Target, a bacterial DUF2442 domain-containing protein: MNEILRITSVTWVGGHRLSLRFSDGTSKVVDVWPLLNGPVFEPLREEAYFSRGTLDSVCGTVVWPNGADFAPEALKSLAAETASAT

Starting binder, a 90-residue helical minibinder: SYAAIVAGFDQLIKDKKKDLKNLIKKADKAREEDDEKAKKKTKKEFKKLRDEIENILSQAEAVGHPAMNSTINELRDLIRRVQNIIDYLN

Modelled complex:
């Protein structure tokens, strides 16, 4: 039974990284930096501004005050950051 | 300036994302209530939204300048997201 994919939790974890939980029960930490191109996304390169991203629980997206957002599929397709806890 | 042109498209995209949010609310309610008439109506509304965003994409492509590349990619991603929802609403 397929559901529309949504982000259900977002936590800024420093730099340009987000800890995300998805509606399919998966979670991951992603580095969003590769997506921060173009005028609407360039402000997000500033770490202080990036940290202002919030969950839009209706759309299931992460959104910033200037209207920038990312679809859950775009964030889920990013490589999970390796937790090098060695 | 191209910055002003991009800002105009960014506002259009912002407006369409708001429309998408409203349609997702309707689709979620129709699914929760198992309302077949509302499901059919909202699927039609998603198709109309997709068509509107495709028109905006055509306008952005017509600018014909690399400053539009990020805007064009954003519009294509938004269309893909709307199409995925349409396909899901069978």
């Amino acid at each position: 039974m397929n559901e529309i994919l949504r982000i259900t939790s977002v936590t800024w974890v420093g730099g340009h990284r987000l800890s995300l939980r998805f509606s399919d029960g998966t979670s991951k930490v992603v580095d969003v930096w590769p997506l921060l191109n173009g005028p609407v996304f360039e402000p997000l390169r500033e770490e202080a501004y990036f940290s202002r991203g919030t969950l839009d629980s209706v759309c299931g997206t992460v959104v910033w005050p200037n209207g920038a957002d990312f679809a859950p599929e775009a964030l889920k397709s990013l490589a999970a950051e390796t937790a090098s806890a060695t | 300036s191209y910055a002003a042109i991009v800002a105009g498209f960014d506002q259009l995209i912002k407006d369409k994302k708001k429309d998408l949010k409203n349609l997702i609310k309707k689709a979620d309610k129709a699914r929760e209530e198992d309302d077949e008439k509302a499901k059919k109506k909202t699927k039609k509304e998603f198709k109309k939204l997709r068509d509107e965003i495709e028109n905006i994409l055509s306008q952005a492509e017509a600018v014909g300048h690399p400053a539009m590349n990020s805007t064009i990619n954003e519009l294509r991603d938004l269309i893909r997201r709307v199409q995925n929802i349409i396909d899901y609403l069978n």

The site on the target combined an N-terminal loop (Met1 to Arg6), a patch around Pro39, Val40 and Phe41, and a stretch in which Asp56, Asp69 and Glu73 accompanied nonpolar Val58, Cys59 and Ala71. The binder faced it with helices 1 and 3. All structures, and the effect of each edit on binding, came from computation rather than measurement.

## Round 1

With p.Asp10Leu in helix 1, predicted binding was stronger. The aspartate had only grazed target Val40, whereas leucine packed against it, and binder Arg81 gained a contact with target Ala71. A hydrocarbon side chain probably suited the valine better than a carboxylate, which is costly to strip of water. This variant became the parent sequence.

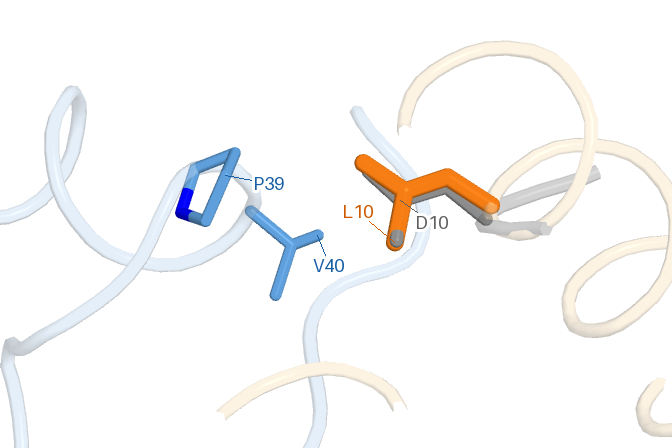
p.Asp10Leu beside target Pro39 and Val40, with the old side chain gray, the new one orange and target residues blue. Here and below, any dashes link polar atoms that lie close in one sampled model; the text goes by what most predictions agree on, which may be fewer bonds.

## Round 2

The pair p.Val6Phe/p.Arg81Tyr made predicted binding far weaker. Binder Val6 (helix 1) had rested on target Pro39, while Arg81 (helix 3) had formed a salt bridge with target Asp69 and touched Ala71. The variant could not be placed reliably on the target. Added bulk at 6 or lost charge at 81 might have been responsible, and both edits were dropped.

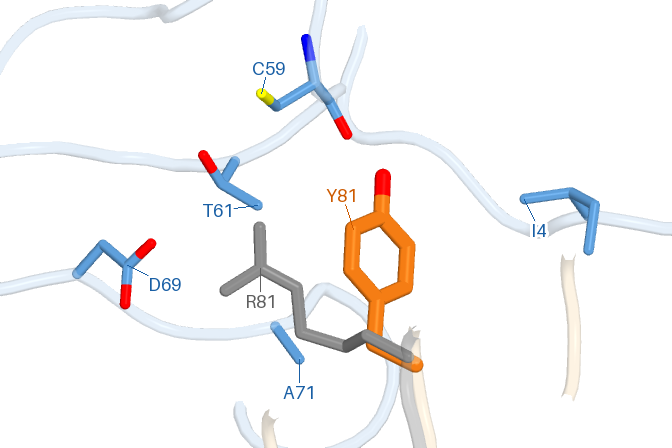
p.Arg81Tyr overlaid on the parent's pose, with target Ile4, Cys59, Thr61, Asp69 and Ala71.

## Round 3

After p.Lys21Ile/p.Lys25Phe in helix 1, predicted binding was much weaker. Both lysines had lain against target Val58, and Lys21 had also touched Cys59 and paired with Asp56. Lysine offers a nonpolar stem and a charged tip, and the replacements offered no charge. That may explain why no dependable binding mode emerged, though neither edit was isolated. Both lysines stayed.

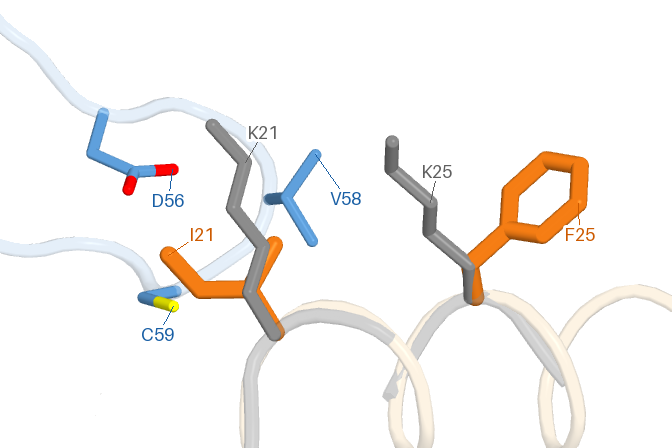
p.Lys21Ile/p.Lys25Phe overlaid on the parent's pose, with target Asp56, Val58 and Cys59.

## Round 4

In helix 3, p.Ser70Asp/p.Glu74Gln left predicted binding about the same. Ser70 had hydrogen-bonded to the backbone of target Asn37; aspartate instead leaned on Pro39 and Val40. Glu74 had packed against target Val40 and Phe41, but glutamine only brushed Val40. Elsewhere, binder Arg31 reached target Glu3, and binder Lys17 stopped packing against target Asp69. Gains and losses may have cancelled, and the parent sequence was kept.

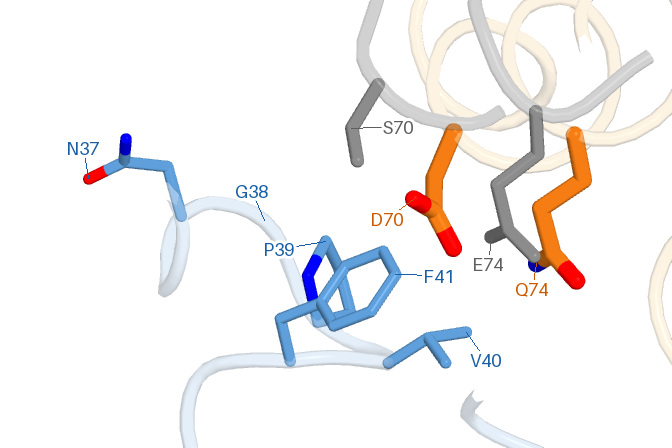
p.Ser70Asp/p.Glu74Gln beside target Asn37 through Phe41.

## Round 5

The single edit p.Lys21Tyr gave far weaker predicted binding. The lysine had spanned target Asp56, Val58 and Cys59, and with tyrosine no trustworthy complex was modelled. A rigid, neutral ring could not reproduce the salt bridge to Asp56 and may also have fitted poorly. The edit was discarded.

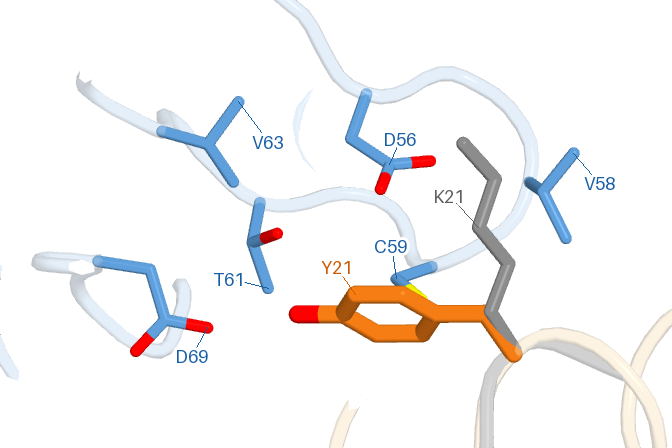
p.Lys21Tyr overlaid on the parent's pose, with nearby target residues including Asp56, Val58 and Cys59.

## Round 6

Near the end of helix 3, p.Tyr88Leu made little difference to predicted binding. Tyrosine had covered target Met1, Glu3 and Ile4, while leucine reached only Ile4. This suggested that the ring's wider contacts added little here. Tyr88 was retained.

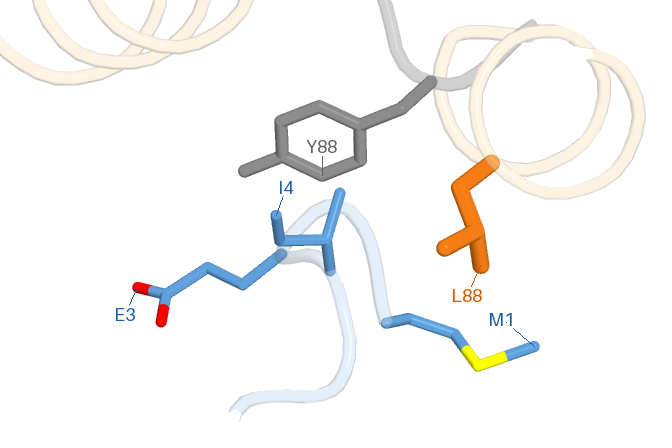
p.Tyr88Leu with target Met1, Glu3 and Ile4.

## Round 7

With p.Gln59Glu in helix 2, predicted binding was essentially unchanged. Neither side chain made a lasting contact with the target, so the new charge apparently had nothing to act on. The edit was not kept.

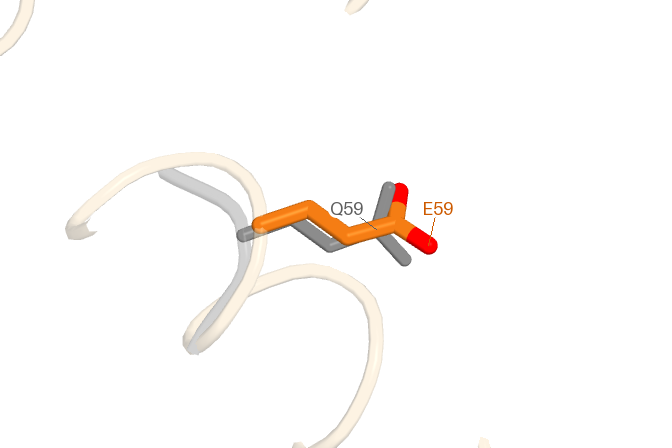
p.Gln59Glu, with no target residue close enough to draw.

## Round 8

The edit p.Leu10Phe also left predicted binding about level. Phenylalanine kept leucine's contact with target Val40 and extended to Gly67, but binder Glu74 lost its packing against target Phe41. Nonpolar character seemed to matter more than extra size at this position, and Leu10 stayed.

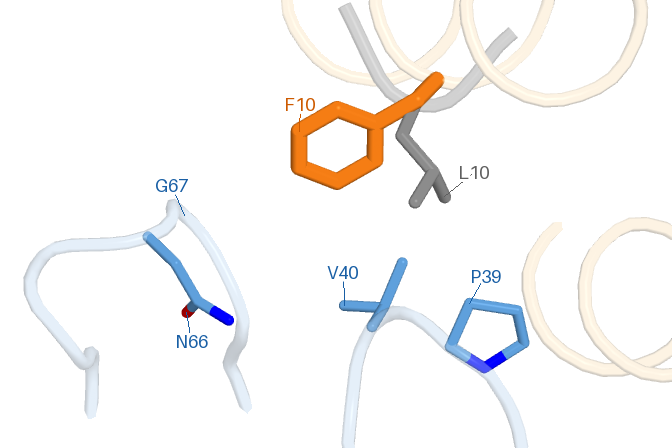
p.Leu10Phe with target Pro39, Val40, Asn66 and Gly67.

## Round 9

For p.Glu74Met in helix 3, predicted binding was stronger. Methionine packed against the same target residues as glutamate had, Val40 and Phe41, and binder Leu89 gained a contact with target Met1. A flexible, nonpolar side chain probably matched this greasy patch better than an acid. Polar glutamine had brought no gain in round 4, albeit alongside another edit. The Met74 variant became the parent sequence.

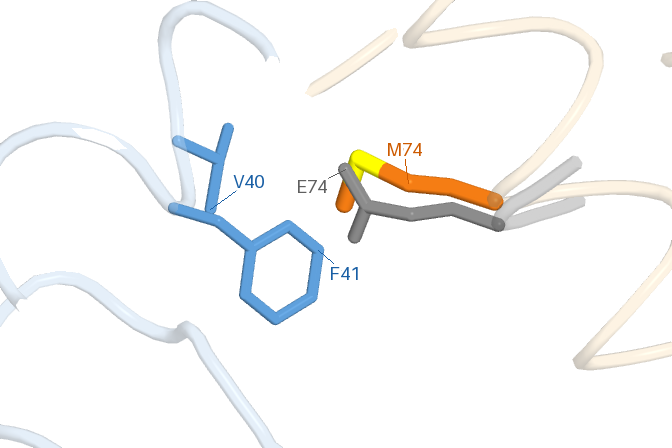
p.Glu74Met against target Val40 and Phe41.

## Round 10

Combining p.Lys39Gly/p.Tyr88Phe led to weaker predicted binding. Binder Lys39 (helix 2) had touched target Met1, a contact glycine gave up. Tyr88 had packed against target Ile4 and Leu5, whereas phenylalanine kept only Leu5, and binder Leu89 also lost Met1. The hold on the target's N-terminus thus thinned, and glycine may have destabilized its helix. Neither edit could be singled out, and both were dropped.

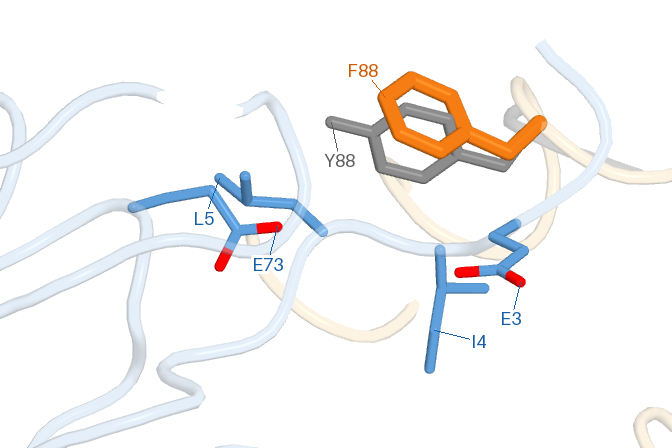
p.Tyr88Phe with target Glu3, Ile4, Leu5 and Glu73.

## Round 11

With p.Lys17Phe/p.Arg81Lys, predicted binding was far weaker. Binder Lys17 (helix 1) had formed a salt bridge with target Asp69. In this parent sequence, Arg81 hydrogen-bonded to the backbone of target Leu5 and Cys59, packed against Ala71, Pro72 and Glu73, and paired with the charge of Glu73. The variant had no reliable placement, so disruption at either position was plausible. The parent sequence stood.

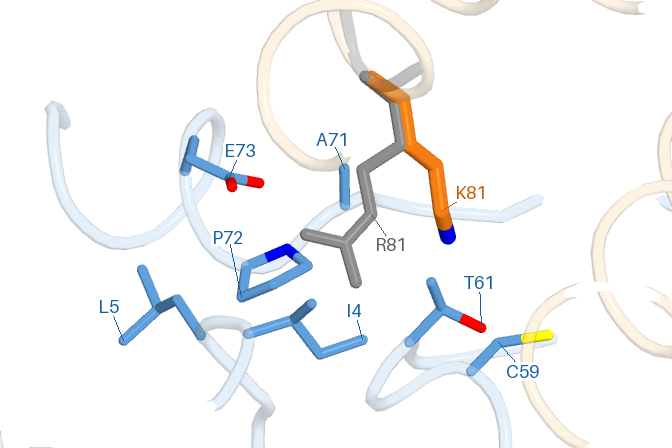
p.Arg81Lys overlaid on the parent's pose, with target residues including Leu5, Cys59, Ala71 and Glu73.

## Round 12

Predicted binding after p.Asn22Lys was much as before. Although next to Lys21 in helix 1, neither asparagine nor lysine engaged the target consistently. Positive charge without a partner seemed to add nothing, and Asn22 remained.

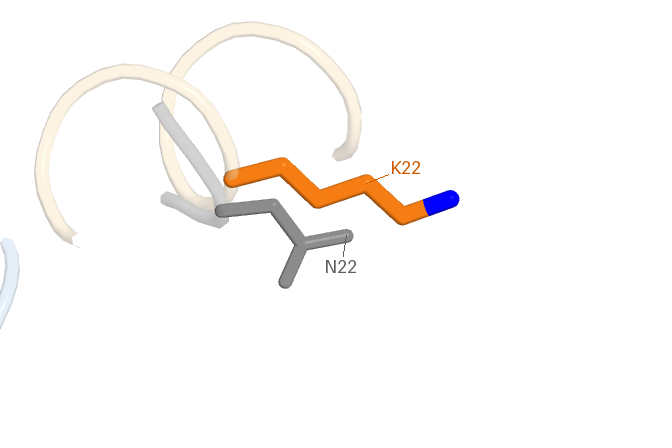
p.Asn22Lys, with no target residue near enough to show.

## Round 13

On its own, p.Arg81Tyr made predicted binding weaker. Like arginine, tyrosine hydrogen-bonded to the backbone of target Cys59 and packed against Ala71 and Pro72, and it added Thr61. However, it lost the bond to the Leu5 backbone and the salt bridge with Glu73. The ring apparently filled the space while replacing only part of arginine's polar network. It was not carried forward.

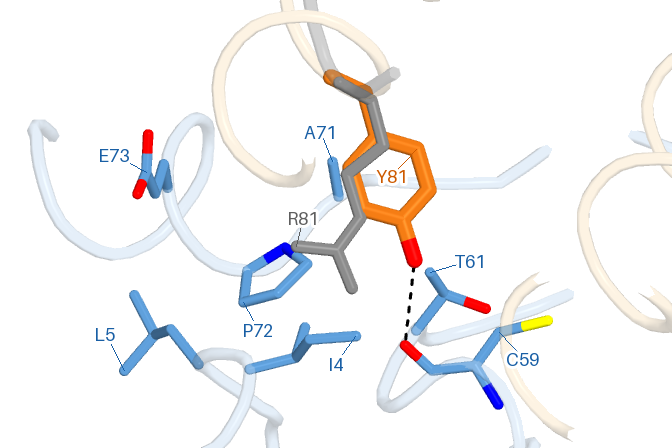
p.Arg81Tyr among target residues including Leu5, Cys59, Thr61, Ala71, Pro72 and Glu73.

## Round 14

The lone edit p.Arg81Lys gave far weaker predicted binding. The charge was preserved, yet no credible complex was modelled. Arginine's flat guanidinium group can donate hydrogen bonds in several directions and pack face-on. Tyrosine shares some of that flatness and reach, which may be why it fared less badly than lysine. This edit alone could have accounted for round 11, leaving the role of Lys17 unresolved. Arg81 stayed.

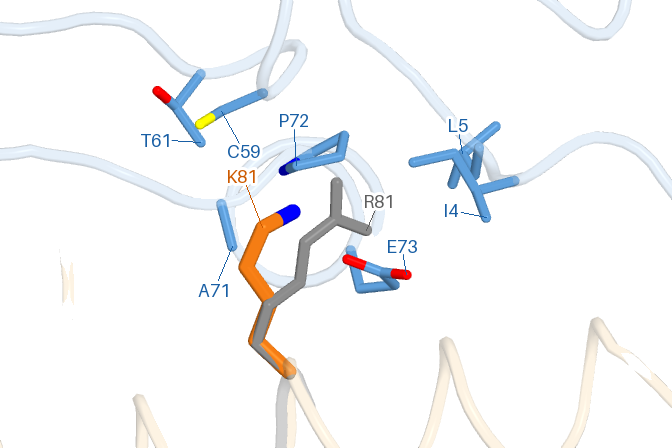
p.Arg81Lys overlaid on the parent's pose, beside target residues including Leu5, Cys59 and Glu73.

## Round 15

Under p.Lys21Asn/p.Asn84Lys, predicted binding was much weaker. Binder Lys21 had paired with target Asp56 and packed against Val58 and Cys59, while binder Asn84 (helix 3) had touched target Glu73. The variant's placement was too uncertain to interpret. Short, neutral asparagine lacked lysine's reach and charge, consistent with round 5, but Lys84 could also have contributed. Neither edit was kept.

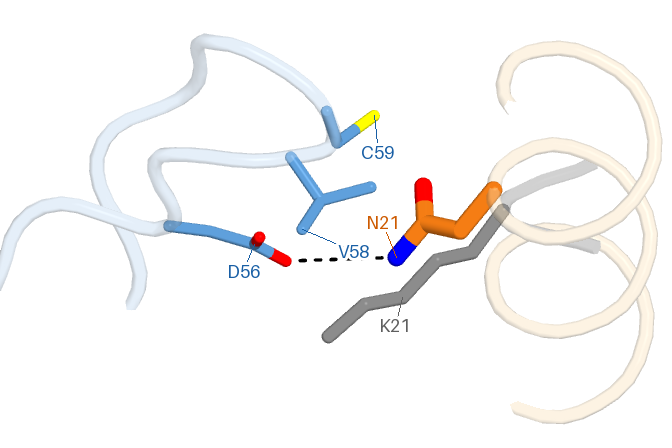
p.Lys21Asn with target Asp56, Val58 and Cys59.

## Round 16

With p.Ala3Pro/p.Ile85Met, predicted binding was stronger. Binder position 3, at the start of helix 1, made no steady target contact in either form. In helix 3, Met85 packed against target Ile4, as isoleucine had.

The binder also shifted on the target. Its Arg31 and Asp87 gained backbone hydrogen bonds involving target Asn2, and Arg81 paired with target Asp69 again. Binder Arg31 escaped the like charge of target Arg6, while binder Ile24 and Lys39 lost contact with target Ile4 and Met1, respectively. Flexible methionine may have allowed this resettling, but its effect could not be separated from proline's. Both edits were kept.

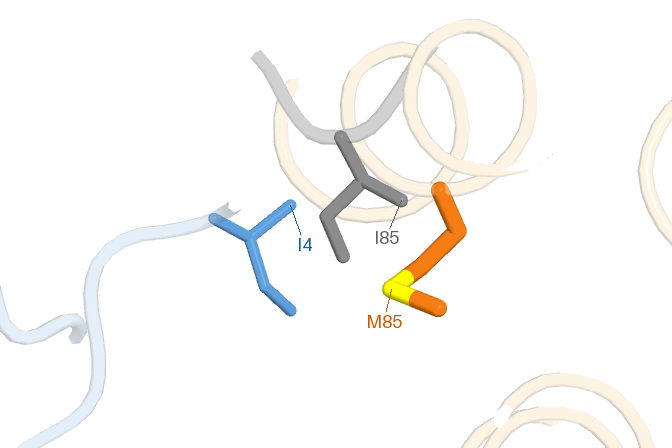
p.Ile85Met against target Ile4.

## The final design

The best design carried p.Ala3Pro/p.Asp10Leu/p.Glu74Met/p.Ile85Met. Its interface was confidently modelled, and its predicted binding was far stronger than the starting binder's.

Final sequence: SYPAIVAGFLQLIKDKKKDLKNLIKKADKAREEDDEKAKKKTKKEFKKLRDEIENILSQAEAVGHPAMNSTINMLRDLIRRVQNMIDYLN

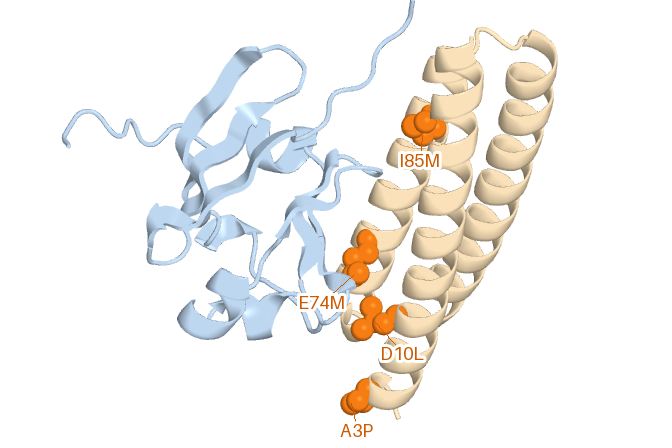
The final complex, with the target pale blue, the binder pale orange and side chains that differ from the start as orange spheres.

## What the predictions favored

The clearest preferences were for binder Lys21, spanning target Asp56, Val58 and Cys59, and binder Arg81, beside target Ala71 and either Asp69 or Glu73. Around them, binder Lys17, Asp28 and Arg31 formed salt bridges with target Asp69, Arg6 and Glu3, respectively, and binder Ile24 and Lys25 covered target Val58. None of these supporting residues was tested alone.

Near target Val40 and Phe41, the predictions favored nonpolar side chains over acids: methionine at binder position 74, and leucine or phenylalanine at 10, although Leu10 was not among the final model's contacts. Target Ile4 accepted nonpolar packing from binder Met85 and from tyrosine or leucine at 88.

Adding charge at binder positions 22 and 59, which lacked target contacts, brought no predicted gain. The changes to avoid were replacing Lys21 with a neutral residue and replacing Arg81, even with lysine.